Client: How does a binder hold a site that mixes an exposed strand edge, hydrophobic helix residues and a sheet bearing both charges? My target is the THUMP domain of a probable tRNA sulfurtransferase from Lactococcus lactis subsp. cremoris.

Target sequence: AEVSNRLTKVFGIQNFSPSIKVEKSMPIIKKEVVALFKEIYSEGQTFKIATRRADHNFELDSTELNIALGDVVFDNFSYAKVQMKKPDITLRVEIRQDATYLSFED

Starting 72-residue minibinder: SPHYNFYLMIFMKKGNKKPDEKKLVEAAKEVLGIDPGTPATIYFDDDSADYDENVDYGEDDYDSTYVITFNL

Backbone model:
């Protein structure tokens, strides 16, 4: 906690997170989102999907990504509920030029 | 497994001056308990990212990102 505050206070960092590098393919992204959610999710927790797209040639925009990935979570986790303010889990998806990066915050 | 790349996303606060990348990498190693001698690369993506206008990103309103790759 004290060391983490060093990054946020000294270097001007909002947040940092371990991430998973994923191929830029919707079937693969969906599969990896489900896999990551299985590792971290406890029944009844709330979540949101927060996407950003730096690669504007990607097939879906951020709105479409949020919907598609939210849907796949609902399809696979019976009691998952979306909550945009102070969710229990935020799943971040960054579509970059080289790859997709998935990370989470709970 | 023999390929041990560990990826760390760094979400930068809006309006901040870019940090010294070498110092940032070394600080991240210290925070994560990664050996100082571990090979690492860092790159920056300051593209104008789009995001969903209807989503409240709140405290998560960041400007730009680094990805640090550690070869463990």
């Amino acid at each position: 906690a004290e060391v983490s505050n060093r990054l946020t206070k000294v270097f001007g960092i909002q947040n940092f997170s371990p991430s998973i590098k994923v191929e830029k393919s919707m079937p693969i992204i969906k599969k990896e989102v489900v896999a990551l959610f299985k590792e971290i999710y406890s029944e009844g927790q709330t979540f949101k999907i927060a996407t950003r797209r730096a690669d504007h040639n990607f097939e879906l925009d951020s709105t479409e990504l949020n919907i598609a990935l939210g849907d796949v979570v609902f399809d696979n986790f019976s009691y998952a509920k979306v909550q945009m303010k102070k969710p229990d889990i935020t799943l971040r998806v960054e579509i970059r030029q080289d790859a997709t990066y998935l990370s989470f915050e709970d | 497994s023999p390929h041990y790349n560990f990826y760390l996303m760094i979400f930068m606060k809006k309006g901040n001056k870019k940090p010294d990348e070498k110092k940032l990498v070394e600080a991240a190693k210290e925070v994560l308990g990664i050996d100082p001698g571990t090979p690492a690369t860092i790159y920056f993506d300051d593209d104008s990212a789009d995001y969903d206008e209807n989503v409240d990103y709140g405290e998560d309103d960041y400007d730009s990102t680094y990805v640090i790759t550690f070869n463990l």

Consultant: It has to cover nonpolar surface while giving partners to the polar groups it takes out of water. Every structure and binding effect here is computed, not measured. The binder's first strand pairs with the target backbone between G12 and S19, its helix meets the target helix carrying F11, and its other strands and long loop lie near target R52, E94 and R96.

Client: Does K13S impair binding of this binder to the target?

Consultant: No, it improves predicted binding, and this candidate becomes the parent for further edits. At the end of the binder's first strand, lysine rests against target G12, I13 and Q14. Serine keeps the backbone pairing with G12 and adds hydrogen bonds to the backbones of G12 and Q14, which plausibly explains the gain.

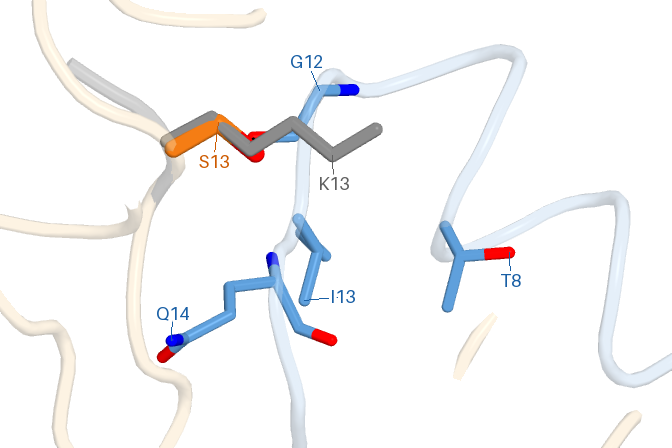
K13S near target G12, I13 and Q14, with the old side chain gray, the new one orange and target residues blue. The close-ups each come from a single predicted structure, whose polar contacts are dashed; some don't hold up in repeat predictions, and the text doesn't count them.

Client: Does Y43S improve binding, or is it a liability?

Consultant: It improves modelled binding and is carried forward. This second-strand tyrosine bonds to target R96 only through its backbone. Serine keeps that bond and adds another, probably because its short side chain puts a hydroxyl within reach. Binder D45 also regains a salt bridge with R96.

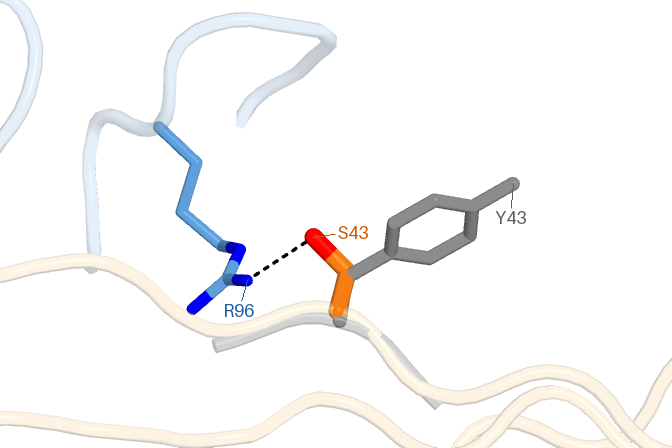
Y43S beside target R96.

Client: Would you expect L24E to destabilise the binder–target complex?

Consultant: Yes, the complex is likely destabilised severely, so the parent stays. The leucine on the binder's helix lies against target F11. Glutamate still reaches that ring, but the pose shifts and binder S13 loses its hydrogen bonds to target G12 and Q14. A charge is presumably costly in this hydrophobic contact.

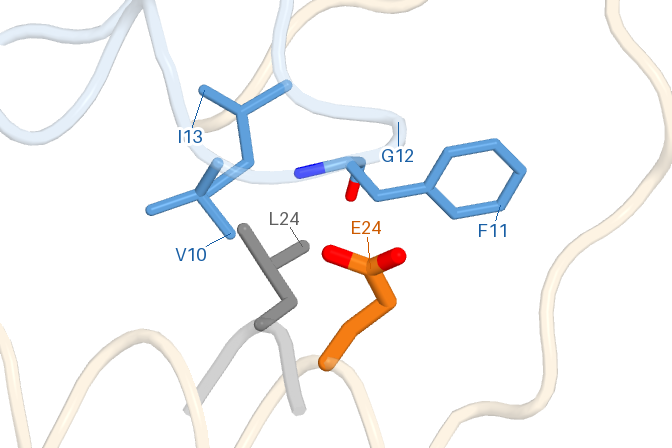
L24E with target V10, F11, G12 and I13.

Client: Does D45A/D47L impair binding?

Consultant: No, predicted binding improves, and both edits join the parent. Second-strand alanine gives up the salt bridge to target R96. In the loop, leucine replaces an aspartate close to negatively charged target E94, contacts R52, A54 and E94, and bonds to R52 through its backbone. Less repulsion and better packing may outweigh the lost bridge, though neither edit is tested alone.

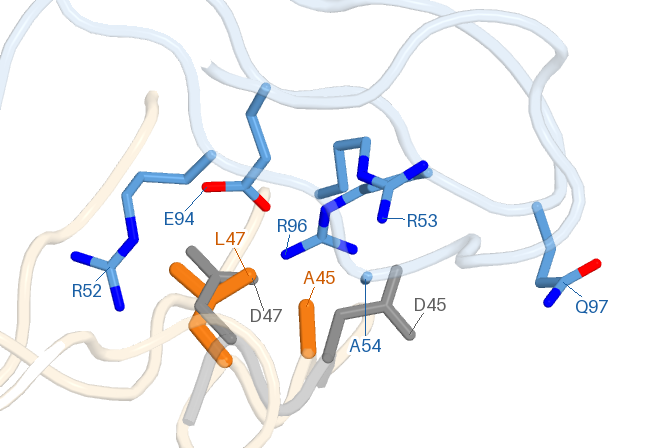
D45A/D47L among target R52, A54, E94 and R96.

Client: Does F11Y/L72V improve binding, or is it a liability?

Consultant: Neither; it's predicted to be neutral, and the parent stands. Binder F11, in the first strand, pairs with the backbone of target Q14 and N15 and lies against N15 and R92. Tyrosine keeps these contacts, loses one with F16 and hydrogen-bonds to S103. Neither residue at binder position 72 holds a lasting contact with the target.

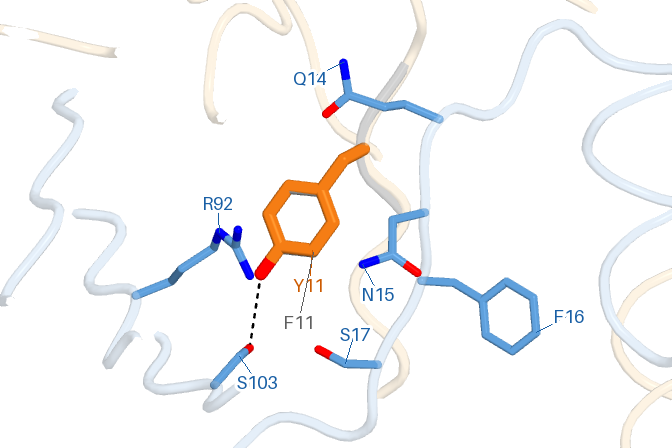
Binder F11Y with target N15, F16, R92 and S103.

Client: Would you expect Y51E/Y62S to destabilise the complex?

Consultant: No, stability likely stays about the same, and neither loop edit is kept. Binder position 51 goes from grazing target R52 to grazing H56. Serine at 62 loses the ring's packing against target Q14 and R52 but preserves the backbone bond to R52. A new salt bridge from binder D63 to R52 may compensate.

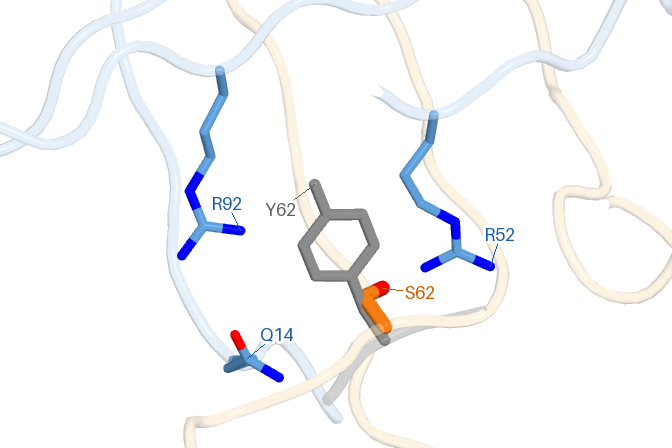
Y62S near target Q14, R52 and R92.

Client: Does F6W/V67Y impair binding?

Consultant: Yes, computed binding is impaired, so the candidate is set aside. Binder F6 covers target P18, whereas tryptophan finds no steady partner. On the third strand, tyrosine at 67 keeps valine's contact with target Y101 but trades R96 for S19. Binder Y7 loses its packing against target S19, K21 and Y101, which suggests crowding, though either edit could be responsible.

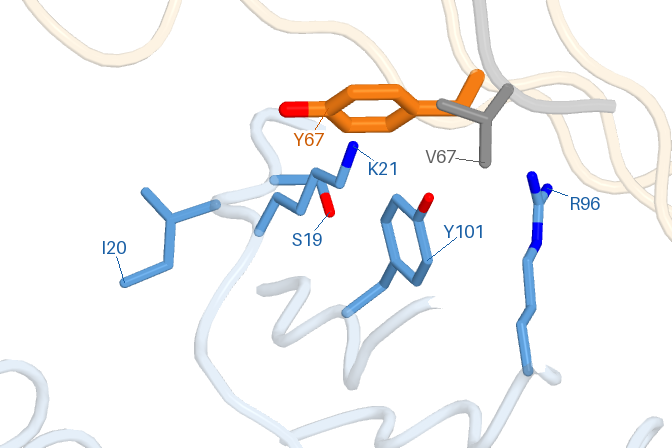
V67Y among target S19, K21, R96 and Y101.

Client: Does Y7S/D60Y improve binding, or is it a liability?

Consultant: It's a predicted liability and is dropped. First-strand serine still pairs with target S19 but lacks tyrosine's reach to K21 and Y101. In the binder's loop, tyrosine at 60 exchanges salt bridges with target K48 and R92 for contacts with A50 and R52 and a bond to the T51 backbone. The gains apparently fail to cover the combined losses.

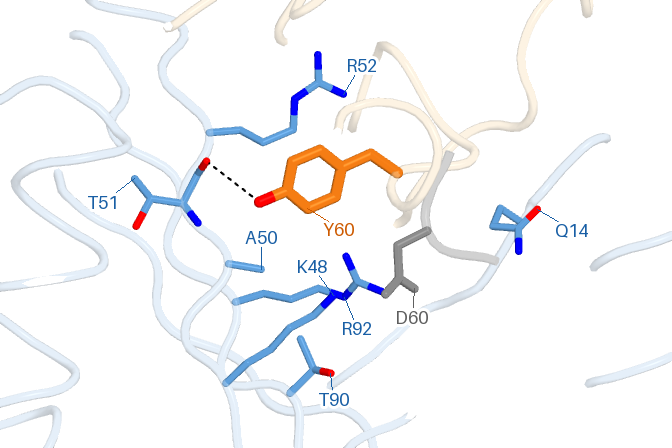
D60Y with target K48, A50, T51, R52 and R92.

Client: Would you expect S13R/F44Y to destabilise the complex?

Consultant: No, the complex is likely stabilised, and this candidate becomes the parent. Arginine keeps the backbone pairing with target G12 and lies along Q14, giving up serine's extra hydrogen bonds. Second-strand position 44 only brushes target R96 with either ring. Binder D50, D52 and D60 gain hydrogen bonds to target R52, T63 and Q14, respectively. Those loop contacts may explain the gain, but neither edit can take sole credit.

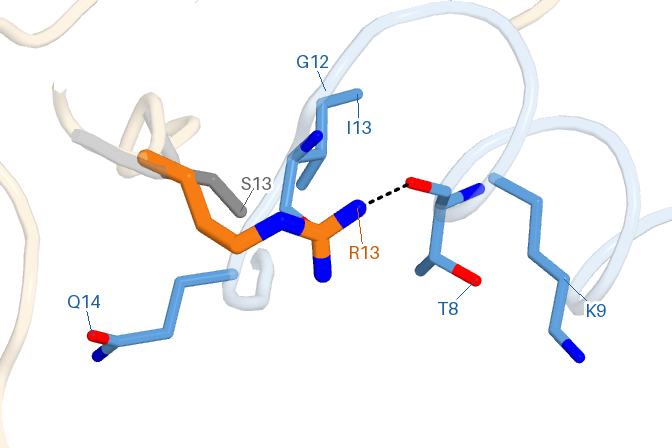
S13R beside target G12, I13 and Q14.

Client: Does A45W impair binding?

Consultant: Yes, predicted binding is greatly impaired, and alanine stays. It sits against target R96, while tryptophan contacts A54 instead, and the binder's loop loses the bonds from D50 to target R52 and from D52 to target T63. The bulky ring probably cannot fit without disturbing that loop.

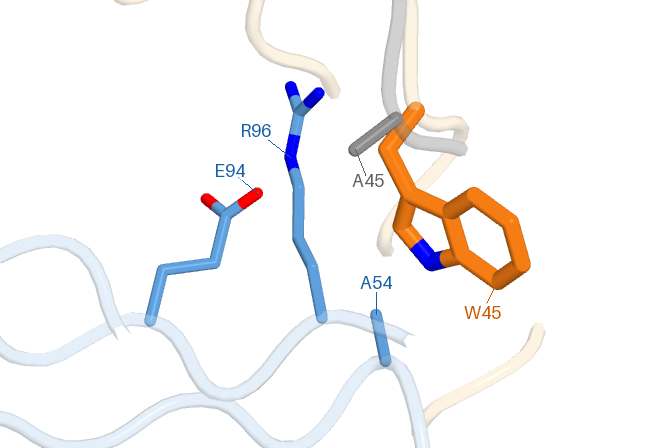
A45W among target A54, E94 and R96.

Client: Does R13K/V67P improve binding, or is it a liability?

Consultant: It's a major predicted liability, so the parent is unchanged. Binder R13 lies against target Q14, and V67 against R96 and Y101, but this candidate cannot be placed reliably enough to compare contacts. Lysine at 13 is compatible with the starting complex, so suspicion falls on proline, which lacks a backbone NH and may disrupt the third strand.

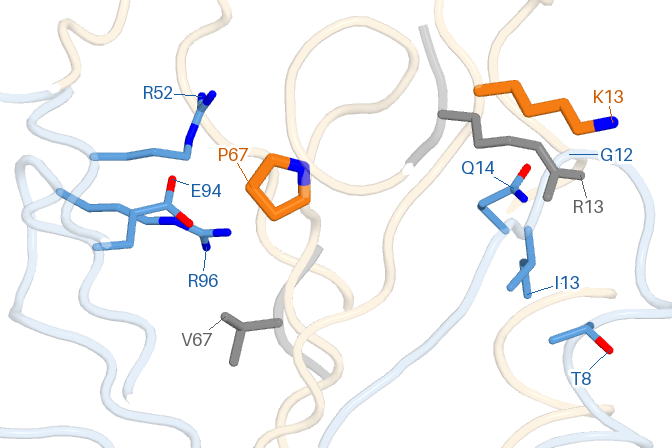
R13K/V67P with target G12, Q14, E94 and R96.

Client: Would you expect A49Q to destabilise the complex?

Consultant: No, stability likely stays much the same, and the edit is not adopted. Either residue in this binder loop only skims target H56, so the added amide seems to have little to engage. Binder N16 loses its contact with target G12 at no evident cost.

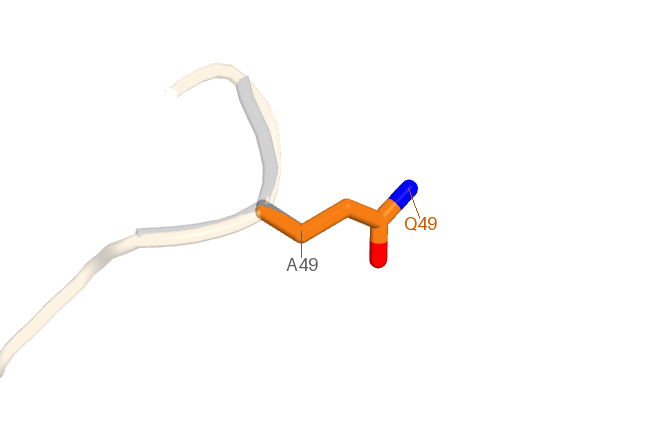
A49Q, with no target residue close enough to be drawn.

Client: Does D61P impair binding?

Consultant: Yes, modelled binding is impaired, and aspartate stays. The backbone of this loop residue hydrogen-bonds to target Q14, whereas proline hardly meets it. Binder D50 also loses its backbone bond to target R52. Proline's rigid ring and missing NH probably suit this stretch of loop poorly.

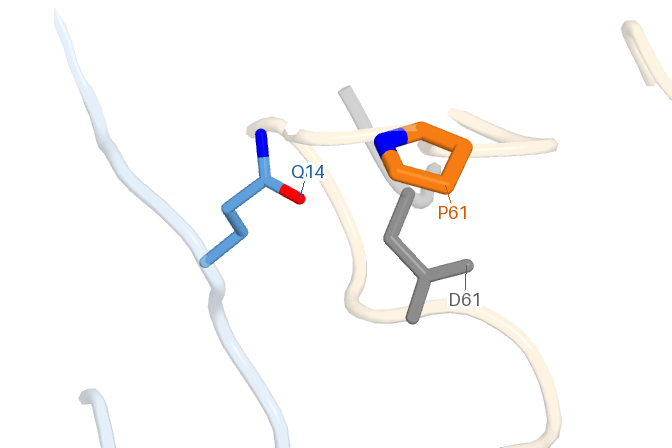
D61P beside target Q14.

Client: Does M12I improve binding, or is it a liability?

Consultant: Neither; it's computed to be neutral, and the parent keeps methionine. That first-strand side chain rests on target I13, which the shorter, branched isoleucine scarcely reaches. This contact seems to contribute little.

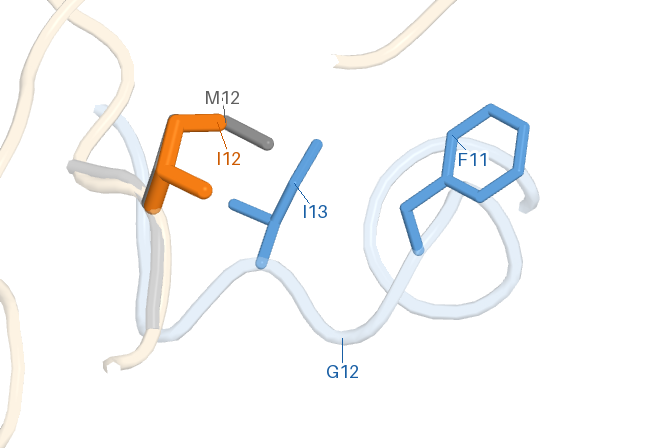
M12I near target F11, G12 and I13.

Client: Would you expect F11Y/Y44G to destabilise the complex?

Consultant: Yes, the complex is likely destabilised, and neither edit is kept. Tyrosine at binder position 11 again adds a bond to target S103, while position 44 remains at the fringe of target R96. Binder P19 and A45 lose contact with target F11 and R96, respectively. Since F11Y is neutral alongside L72V, I suspect glycine loosens the second strand.

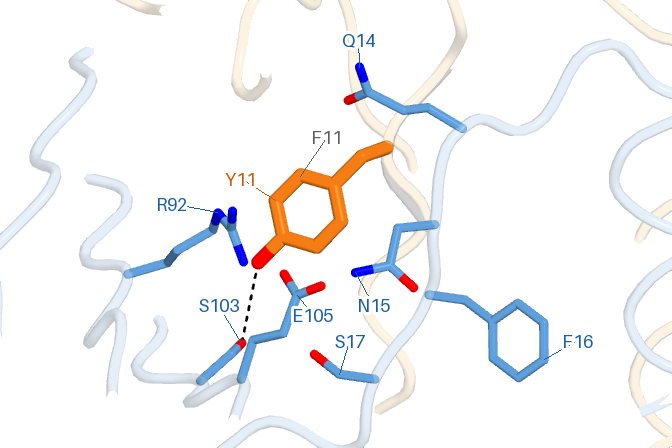
Binder F11Y among target Q14, N15, R92 and S103.

Client: Does L24K/L47R impair binding?

Consultant: Yes, predicted binding is heavily impaired, so both leucines stay. Lysine at 24 leaves target F11 and only grazes I13, and binder K23 and A27 lose that ring too. Arginine at 47 loses the backbone bond to target R52 and the packing on R52 and A54. Charge probably suits neither spot, consistent with L24E, but the two effects cannot be separated.

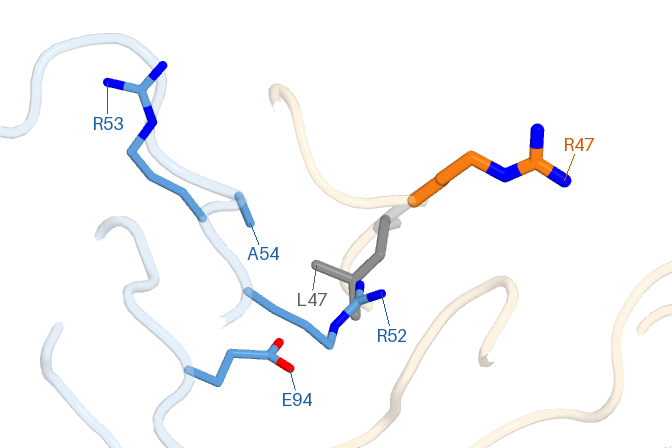
L47R with target R52, R53, A54 and E94.

Client: Does F11Y/E26K improve binding, or is it a liability?

Consultant: Neither; the prediction is neutral, and the parent stands. Tyrosine keeps phenylalanine's contacts and bonds to target S103, again without evident benefit, perhaps because that bond merely replaces one to water. Position 26 on the binder's helix has no persistent target contact with either charge.

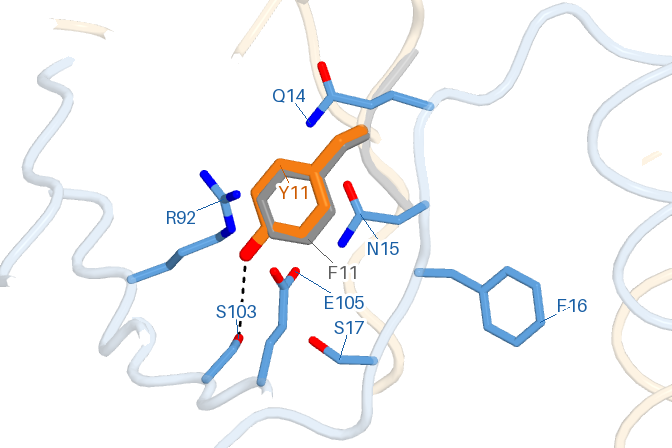
Binder F11Y near target N15, R92 and S103.

Client: Which candidate is best overall?

Consultant: The one made by S13R/F44Y. It differs from the start by K13R/Y43S/F44Y/D45A/D47L, has a confidently modelled interface, and is predicted to bind far better.

Its sequence: SPHYNFYLMIFMRKGNKKPDEKKLVEAAKEVLGIDPGTPATISYADLSADYDENVDYGEDDYDSTYVITFNL

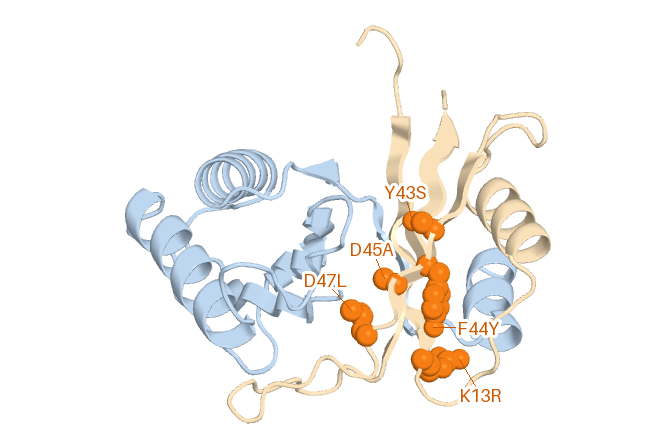
The whole final complex, with the target pale blue, the binder pale orange and side chains that differ from the start as orange spheres.

Client: What does this target want from a binder?

Consultant: The predictions favor a strand paired with the target's edge through binder positions 7, 9, 11 and 13, with phenylalanine at 6 and tyrosine at 7 covering target P18, S19 and K21. Binder position 11 accepts phenylalanine or tyrosine, and 12 methionine or isoleucine. At 13, serine beats lysine, and arginine does better still when accompanied by Y44.

They also favor hydrophobic binder residues on either side: L24 against target F11, L47 against target R52 and A54, and V67 against target R96 and Y101. Near R96, small residues fare best, with a serine hydroxyl at 43 and alanine at 45. The preferred loop keeps acidic D50 and D60 opposite target R52 and R92.

They disfavor charge at binder position 24, tryptophan at 45 and proline at 61. On the less direct evidence of paired edits, they also argue against charge at 47, glycine at 44, proline at 67, enlarging 6 and 67 together, and giving up both the ring at 7 and the acid at 60.